# Substitution analysis of a nanobody designed against Synechocystis ClpS

The target is ClpS, the adaptor protein of the ATP-dependent Clp protease, from an unclassified Synechocystis. The site is a mostly helical surface that mixes hydrophobic side chains with acidic and other polar groups.

Target sequence: MATEVLNKPSNSTIRKHAPRYRVLLHNDDFNSMEHVVQTLIQTVAGMTQPQAVDIMMEAHVNGMSLVITCELEHAEFYCETLRSHGLSSTIEPDE

Starting nanobody sequence: EVQLVESGGGLVQAGGSLRLSCVASGISLSRRVLAWYRQPPGNERDWVATIFDDDTIYADSVKGRFTVSRDNAKNTLYLQMNSLEPEDTATYYCWDFERRIWGQGTLVTVSS

Predicted structure:
Amino acid sequence: MATEVLNKPSNSTIRKHAPRYRVLLHNDDFNSMEHVVQTLIQTVAGMTQPQAVDIMMEAHVNGMSLVITCELEHAEFYCETLRSHGLSSTIEPDE
Amino acid sequence: EVQLVESGGGLVQAGGSLRLSCVASGISLSRRVLAWYRQPPGNERDWVATIFDDDTIYADSVKGRFTVSRDNAKNTLYLQMNSLEPEDTATYYCWDFERRIWGQGTLVTVSS
């Protein structure tokens, strides 16, 4: 078993480890609350003002906050767009 | 023991003004993320405004009419409400995001 290399993805295919990613916003003392909130609303489809405020406040209090969980392509787009507006953002696999 | 106590609500005519107070005990309000929320009759609580240090942000529905401020010497958060409309009728609550605590609320009724 330990020496055999299978060419097919047995257990990894069954695990349903769908390529879902968490987009995170990190605390930022340089941007105004207005800028953070407006950037979130403009970037993430369906983001409401109360949701954006909660995300921003959570990042401030806890150091980071979950923006959205989505498939990889959208997560990369959101993260890159947030960063292009001066915000601190990363993505990670959703486990 | 940490407590937030709202006051200053009442009945006011449309176009009028009120100033709400939220007095804290057991914690200092300085350098905290503090917010005002309101609960219209029969509805869920809605976000109104947030303050951290000198930075503020307002819900679109109250921007330009409401002003939040903090007096650290009195350990009190304020909400100055101007140009009140009947839609502003609600129970108003202050919120400390860090401790996740509410006050008991103060009722504002705006008559036409």

Numbering is sequential along each chain and follows no antibody scheme. Target residues are always marked "target" or "ClpS"; all others belong to the nanobody. All structures are predicted, and every effect on binding comes from computed scoring of the interface, not from measurement.

In the starting model, Val33 (CDR1), Thr50, Phe52 and Ile57 (CDR2) and Phe97 (CDR3) cover a patch that includes target Met33, Val37, Met57, His60 and Val61. Framework Trp47 rests on target Gln49 and Val53. Asp55 hydrogen-bonds to the backbone of target Met33, while Lys63 and Arg100 form salt bridges with target Glu34 and Glu58, respectively. Each design is made from, and compared with, the best so far, called the working design.

## 1. Arg100→Lys

Arg100→Lys in CDR3 scores about level with the starting design and is not kept. Both side chains form a salt bridge with target Glu58, so either cation appears adequate.

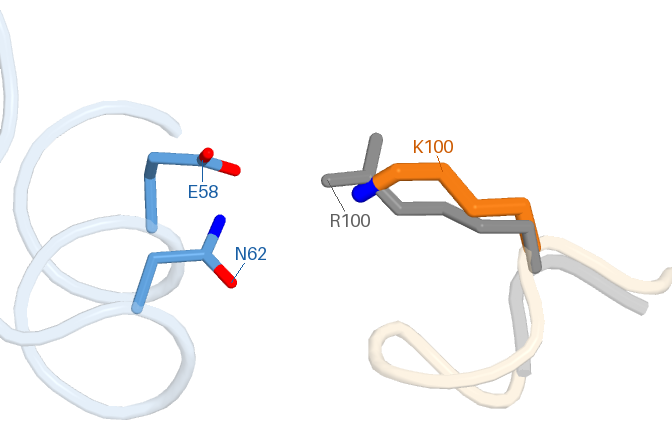
Arg100→Lys near target Glu58 and Asn62, with the old side chain in gray, the new one in orange and target residues in blue. Throughout, dashed lines are the polar contacts of just the one model drawn; the discussion ignores those that don't recur across predictions.

## 2. Phe97→Arg

Phe97→Arg underperforms in silico and is discarded. Arginine retains the ring's contacts with target Met57, Glu58 and Val61 and adds a salt bridge to that glutamate. The ion pair may not repay the cost of placing a charge against hydrophobic neighbours.

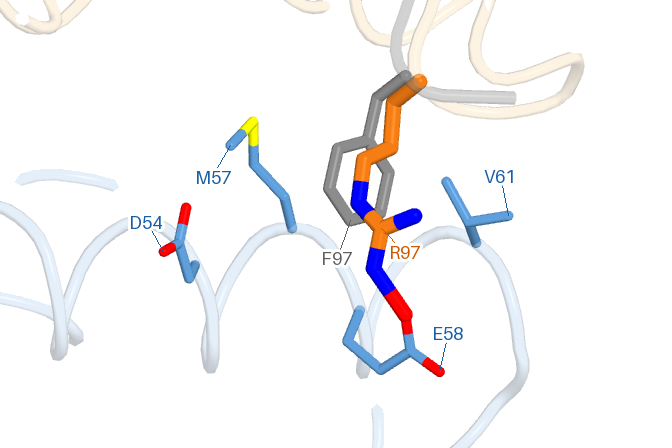
Phe97→Arg with target Asp54, Met57, Glu58 and Val61.

## 3. Phe97→Met

Phe97→Met is superior by the score and enters the working design. Methionine lies against the same target residues, Met57, Glu58 and Val61. Val33 now also reaches target Val61, while the Tyr58 backbone loses a hydrogen bond to target Gln49. A flexible, uncharged side chain may let the neighbouring loops settle more closely.

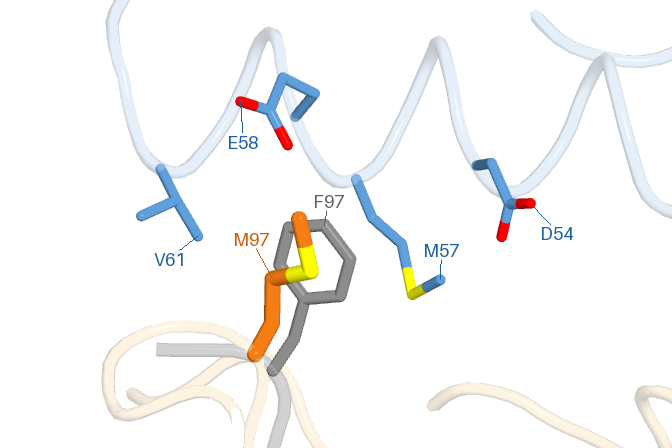
Phe97→Met beside target Asp54, Met57, Glu58 and Val61.

## 4. Val33→Ala

With Val33→Ala in CDR1, the design is far inferior by the score, and valine stays. Valine contacts target Met57, His60 and Val61, whereas alanine only grazes the first two. The likely cause is packing lost with no local interaction to replace it, although the Tyr58 backbone regains its bond to target Gln49.

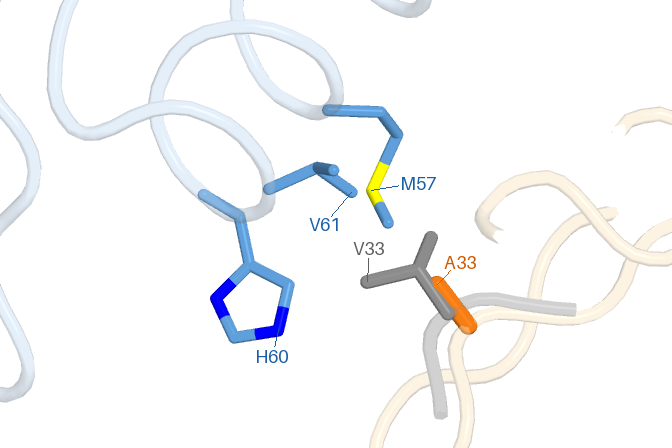
Val33→Ala with target Met57, His60 and Val61.

## 5. Ile51→Val

Ile51→Val in CDR2 underperforms in silico and is dropped. Either residue makes only marginal contact with target Met33, but neighbouring Thr50 loses its packing against that methionine. This suggests an indirect role for Ile51 in positioning CDR2.

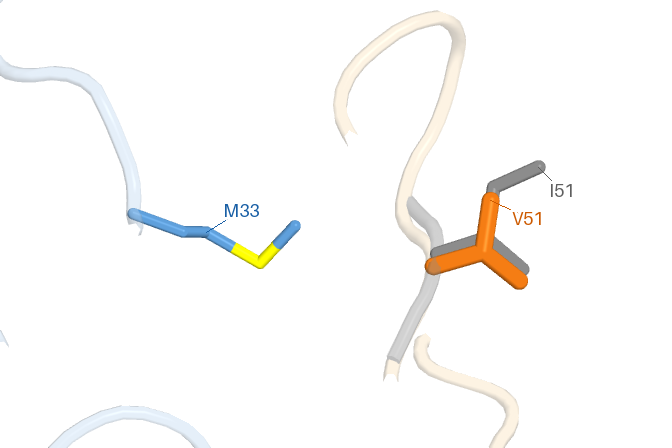
Ile51→Val near target Met33.

## 6. Val33→Ser and Met97→Tyr

Together, Val33→Ser and Met97→Tyr outperform the working design in silico, and both are carried forward. Serine exchanges valine's nonpolar contacts for a hydrogen bond to target His60. Tyrosine keeps contact with target Met57 but gives up target Glu58 and Val61, and the Tyr58 backbone bond to target Gln49 returns. Unlike alanine, serine offers a polar interaction in return for lost packing, though the gain cannot be assigned to either substitution alone.

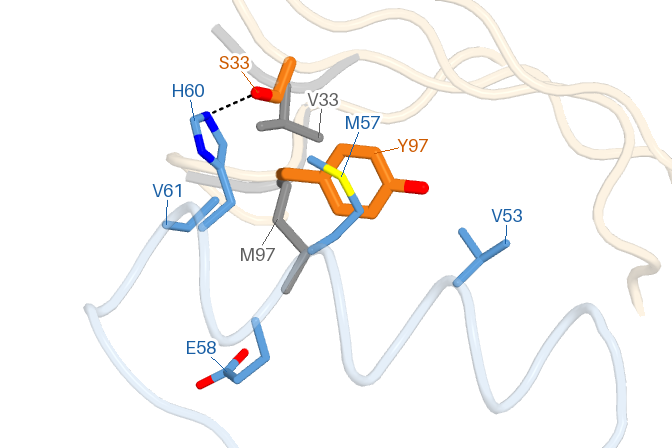
Val33→Ser and Met97→Tyr with target Val53, Met57, Glu58, His60 and Val61.

## 7. Arg100→Lys

In the new background, Arg100→Lys leaves the score essentially unchanged, and arginine remains. This time lysine only brushes target Glu58, which suggests that arginine's salt bridge adds little to predicted binding.

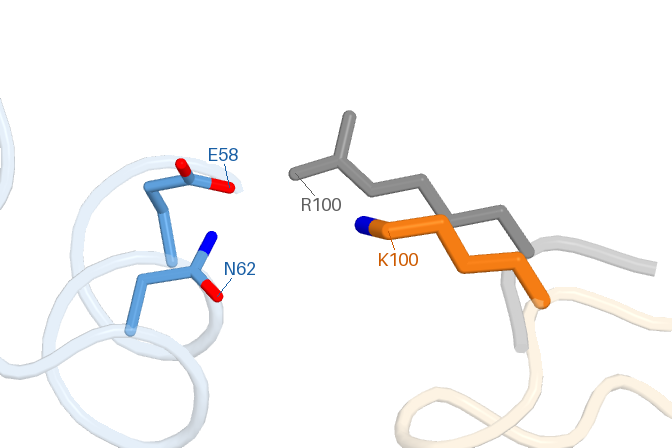
Arg100→Lys beside target Glu58 and Asn62.

## 8. Ser33→Tyr and Arg100→Gly

The combination of Ser33→Tyr and Arg100→Gly is inferior by the score and is not adopted. Tyr33 lies against target Met33, Met57 and His60 but lacks serine's hydrogen bond, and glycine removes the salt bridge to target Glu58. Tyr97 gains contact with target Glu58 and Val61, while Thr50 leaves target Met57 and Asp60 loses a hydrogen bond to target Gln49. The bulky ring may shift the interface, but its effect cannot be separated from that of glycine.

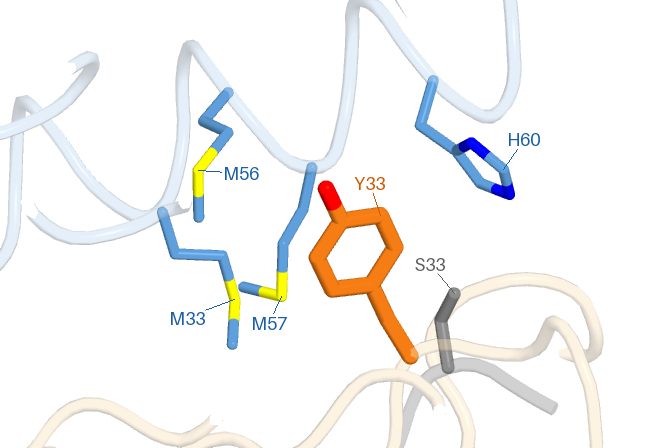
Ser33→Tyr with target Met33, Met56, Met57 and His60.

## 9. Glu98→Asp

Glu98→Asp in CDR3 is neutral by the score and is not retained. Both acids sit at the fringe of the interface, scarcely reaching target Val61, so shortening the side chain changes little.

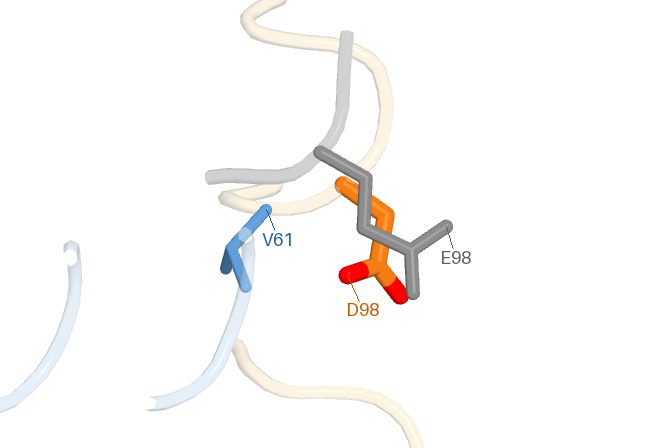
Glu98→Asp near target Val61.

## 10. Tyr58→Gln

Tyr58→Gln in CDR2 performs comparably to the working design, which stays as it is. The hydrogen bond to target Gln49 persists, presumably because it comes from the nanobody backbone and needs no particular side chain.

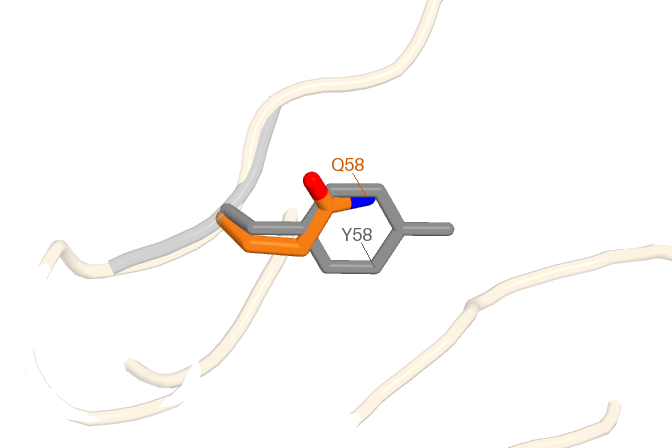
Tyr58→Gln, with no target residue close enough to be drawn.

## 11. Phe52→Gly and Asp55→Val

The CDR2 pair Phe52→Gly and Asp55→Val underperforms by a wide margin in silico and is rejected. Glycine abandons the ring's contacts with target Met33 and His60. Valine still touches target Met33 but cannot make aspartate's hydrogen bond to its backbone. Ile57 also leaves target Val37, and Tyr58 and Asp60 lose hydrogen bonds to target Gln49. The whole segment appears to loosen, with neither substitution isolated as the cause.

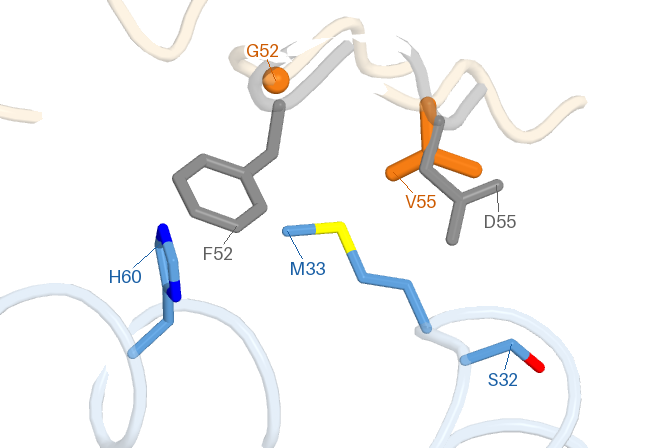
Phe52→Gly and Asp55→Val with target Ser32, Met33 and His60.

## 12. Phe52→Lys

Phe52→Lys outperforms the working design in silico and is carried forward. Lysine lies against target Met33 and His60 as phenylalanine does, plausibly through its methylene groups. Its charge may suit nearby target Asp28, but no salt bridge is seen, and the contacts alone do not explain the gain.

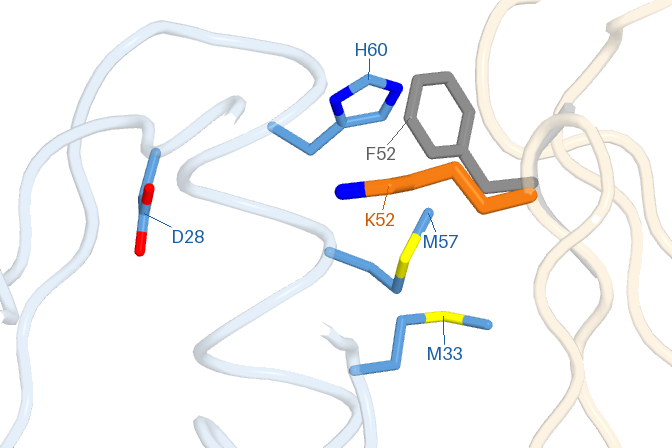
Phe52→Lys with target Asp28, Met33, Met57 and His60.

## 13. Tyr97→Ser

By the score, Tyr97→Ser is far inferior, so tyrosine stays. The ring rests on target Met57, whereas serine hardly reaches target Met57 or Val61. A hydroxyl on so short a side chain apparently cannot fill the space.

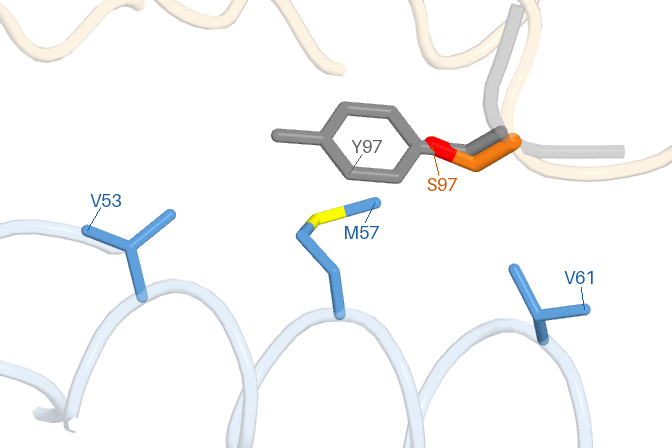
Tyr97→Ser beside target Val53, Met57 and Val61.

## 14. Thr56→Arg and Ala59→Lys

Thr56→Arg with Ala59→Lys makes no appreciable difference in silico, and neither is kept. Before and after, these CDR2 positions only skim target Met33 and Gln49, respectively. The added charges find no acidic partner on ClpS.

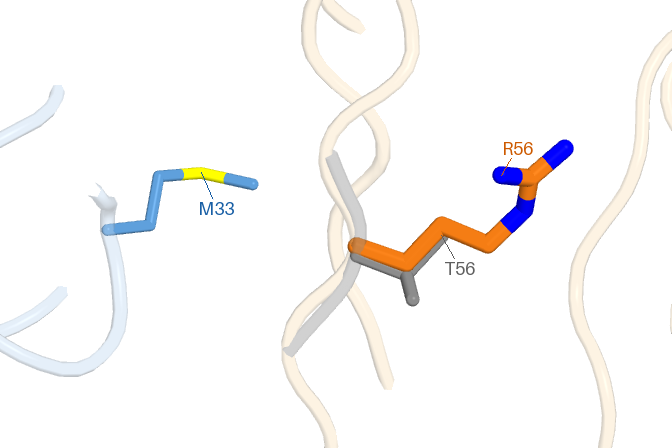
Thr56→Arg near target Met33.

## 15. Thr50→Val and Ile51→Leu

The design carrying Thr50→Val and Ile51→Leu is inferior by the score and is set aside. Valine preserves threonine's contacts with target Met33 and Met57, while leucine loses isoleucine's slight touch on target Met33. Hydrogen bonds from framework Tyr37 to target Asp54 and from the Tyr58 backbone to target Gln49 disappear, as does Ile57's contact with target Glu34. Either substitution could contribute.

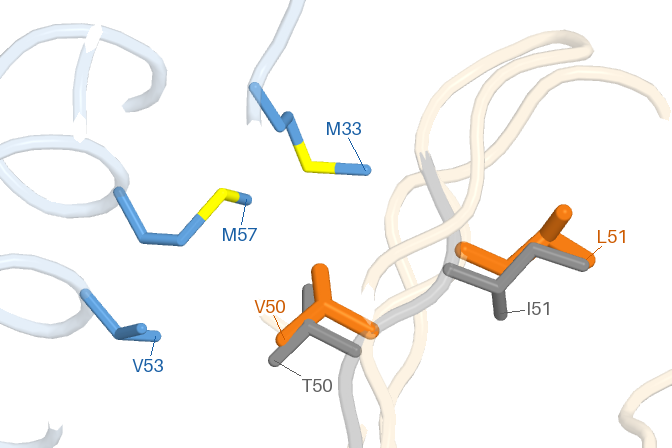
Thr50→Val and Ile51→Leu with target Met33, Val53 and Met57.

## 16. Ile51→Lys and Asp55→Tyr

Combining Ile51→Lys and Asp55→Tyr gives a design that underperforms severely in silico and is discarded. Lys51 has no stable contact with ClpS. Tyr55 loses the hydrogen bond to the target Met33 backbone and most of the packing there, and the salt bridge from Lys63 to target Glu34 breaks. As in design 11, loss of Asp55 is a plausible cause, but a second substitution confounds it.

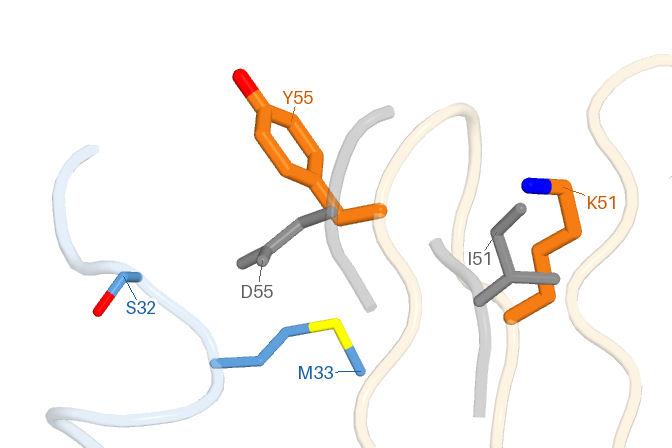
Ile51→Lys and Asp55→Tyr with target Ser32 and Met33.

## 17. Thr50→Val

On its own, Thr50→Val is inferior by the score, and threonine is retained. Packing against target Met33 and Met57 persists, but Tyr37 and Tyr58 again lose their hydrogen bonds to target Asp54 and Gln49. This substitution is therefore sufficient for those losses in design 15. Valine has nearly threonine's shape, so the hydroxyl probably supports the surrounding polar geometry.

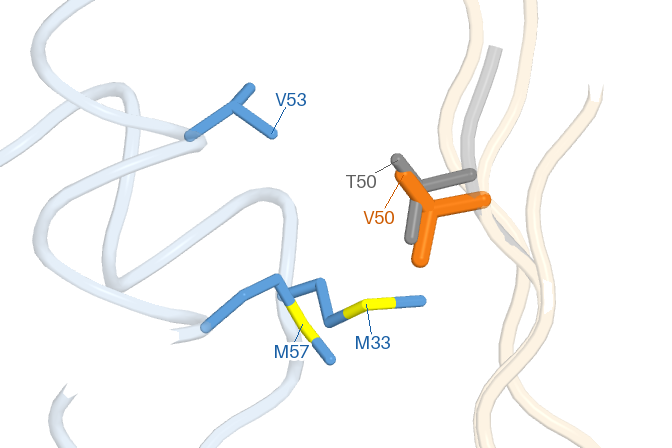
Thr50→Val beside target Met33, Val53 and Met57.

## 18. Tyr97→Leu

Tyr97→Leu greatly underperforms the working design in silico and is not kept. Leucine still meets target Met57, but Thr50 loses contact with target Met33. Since methionine is favored in design 3, the difficulty may be leucine's branched shape more than the absence of a ring.

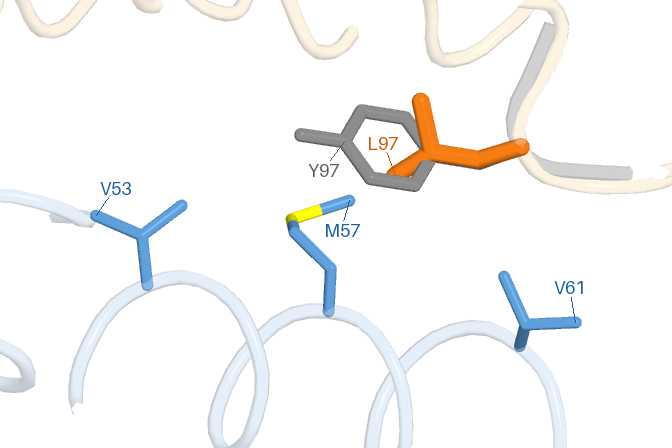
Tyr97→Leu with target Val53, Met57 and Val61.

## 19. Tyr97→Phe

Tyr97→Phe is inferior by the score, leaving the working design unchanged. The ring remains on target Met57, yet Tyr37 loses its hydrogen bond to target Asp54. The Tyr97 hydroxyl may help organize that polar region, although no direct hydrogen bond from it to ClpS is seen.

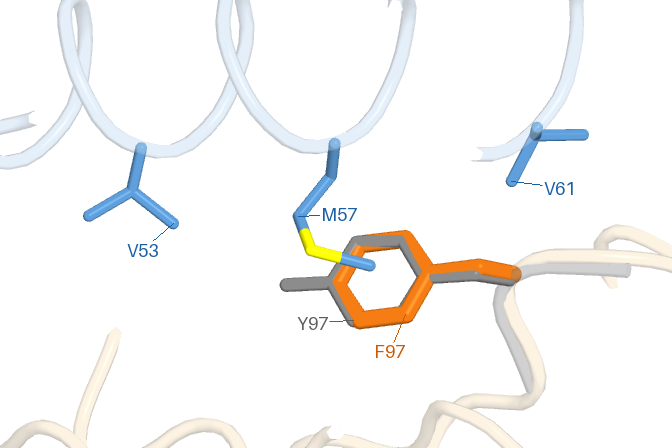
Tyr97→Phe near target Val53, Met57 and Val61.

## Final design and preferences of the site

Design 12 is the best overall and is far superior to the starting nanobody by the score. It carries Val33→Ser, Phe52→Lys and Phe97→Tyr, the last by way of methionine, and its interface is predicted with confidence.

Final sequence: EVQLVESGGGLVQAGGSLRLSCVASGISLSRRSLAWYRQPPGNERDWVATIKDDDTIYADSVKGRFTVSRDNAKNTLYLQMNSLEPEDTATYYCWDYERRIWGQGTLVTVSS

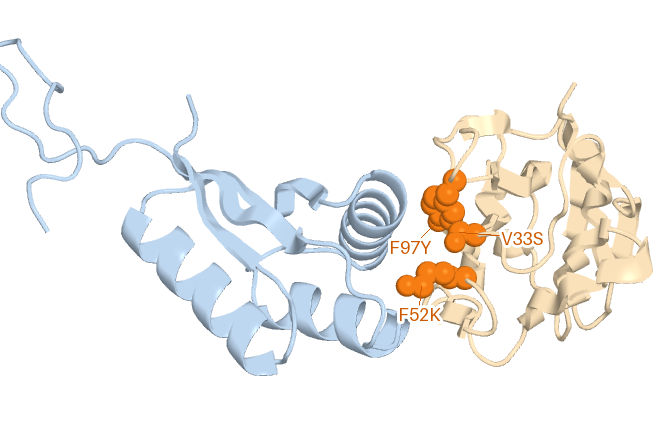
The final complex, with ClpS in pale blue, the nanobody in pale orange and the side chains that differ from the start as orange spheres.

The predictions favor a binder that covers target Met33 and Met57 with side chains offering both nonpolar surface and a polar group. At position 97, tyrosine is preferred: phenylalanine is inferior, and leucine and serine far more so. Position 50 favors threonine over valine, and position 52 favors lysine over phenylalanine against target Met33 and His60. Alongside Tyr97, position 33 is well served by a serine that hydrogen-bonds to target His60.

The predictions also favor keeping Ile51, apparently as support for CDR2, and Asp55 for its bond to the target Met33 backbone, though the evidence for Asp55 comes only from paired substitutions. Framework Tyr37, Trp47, Asp60 and Lys63 complete the modelled interface but are not varied. Positions 56, 58, 59 and 98 tolerate the substitutions tried, and position 100 accepts arginine or lysine. Disfavored changes are those that remove central packing with nothing in its place, put arginine at position 97 despite the salt bridge it gains, or strip the hydroxyl from Thr50 or Tyr97.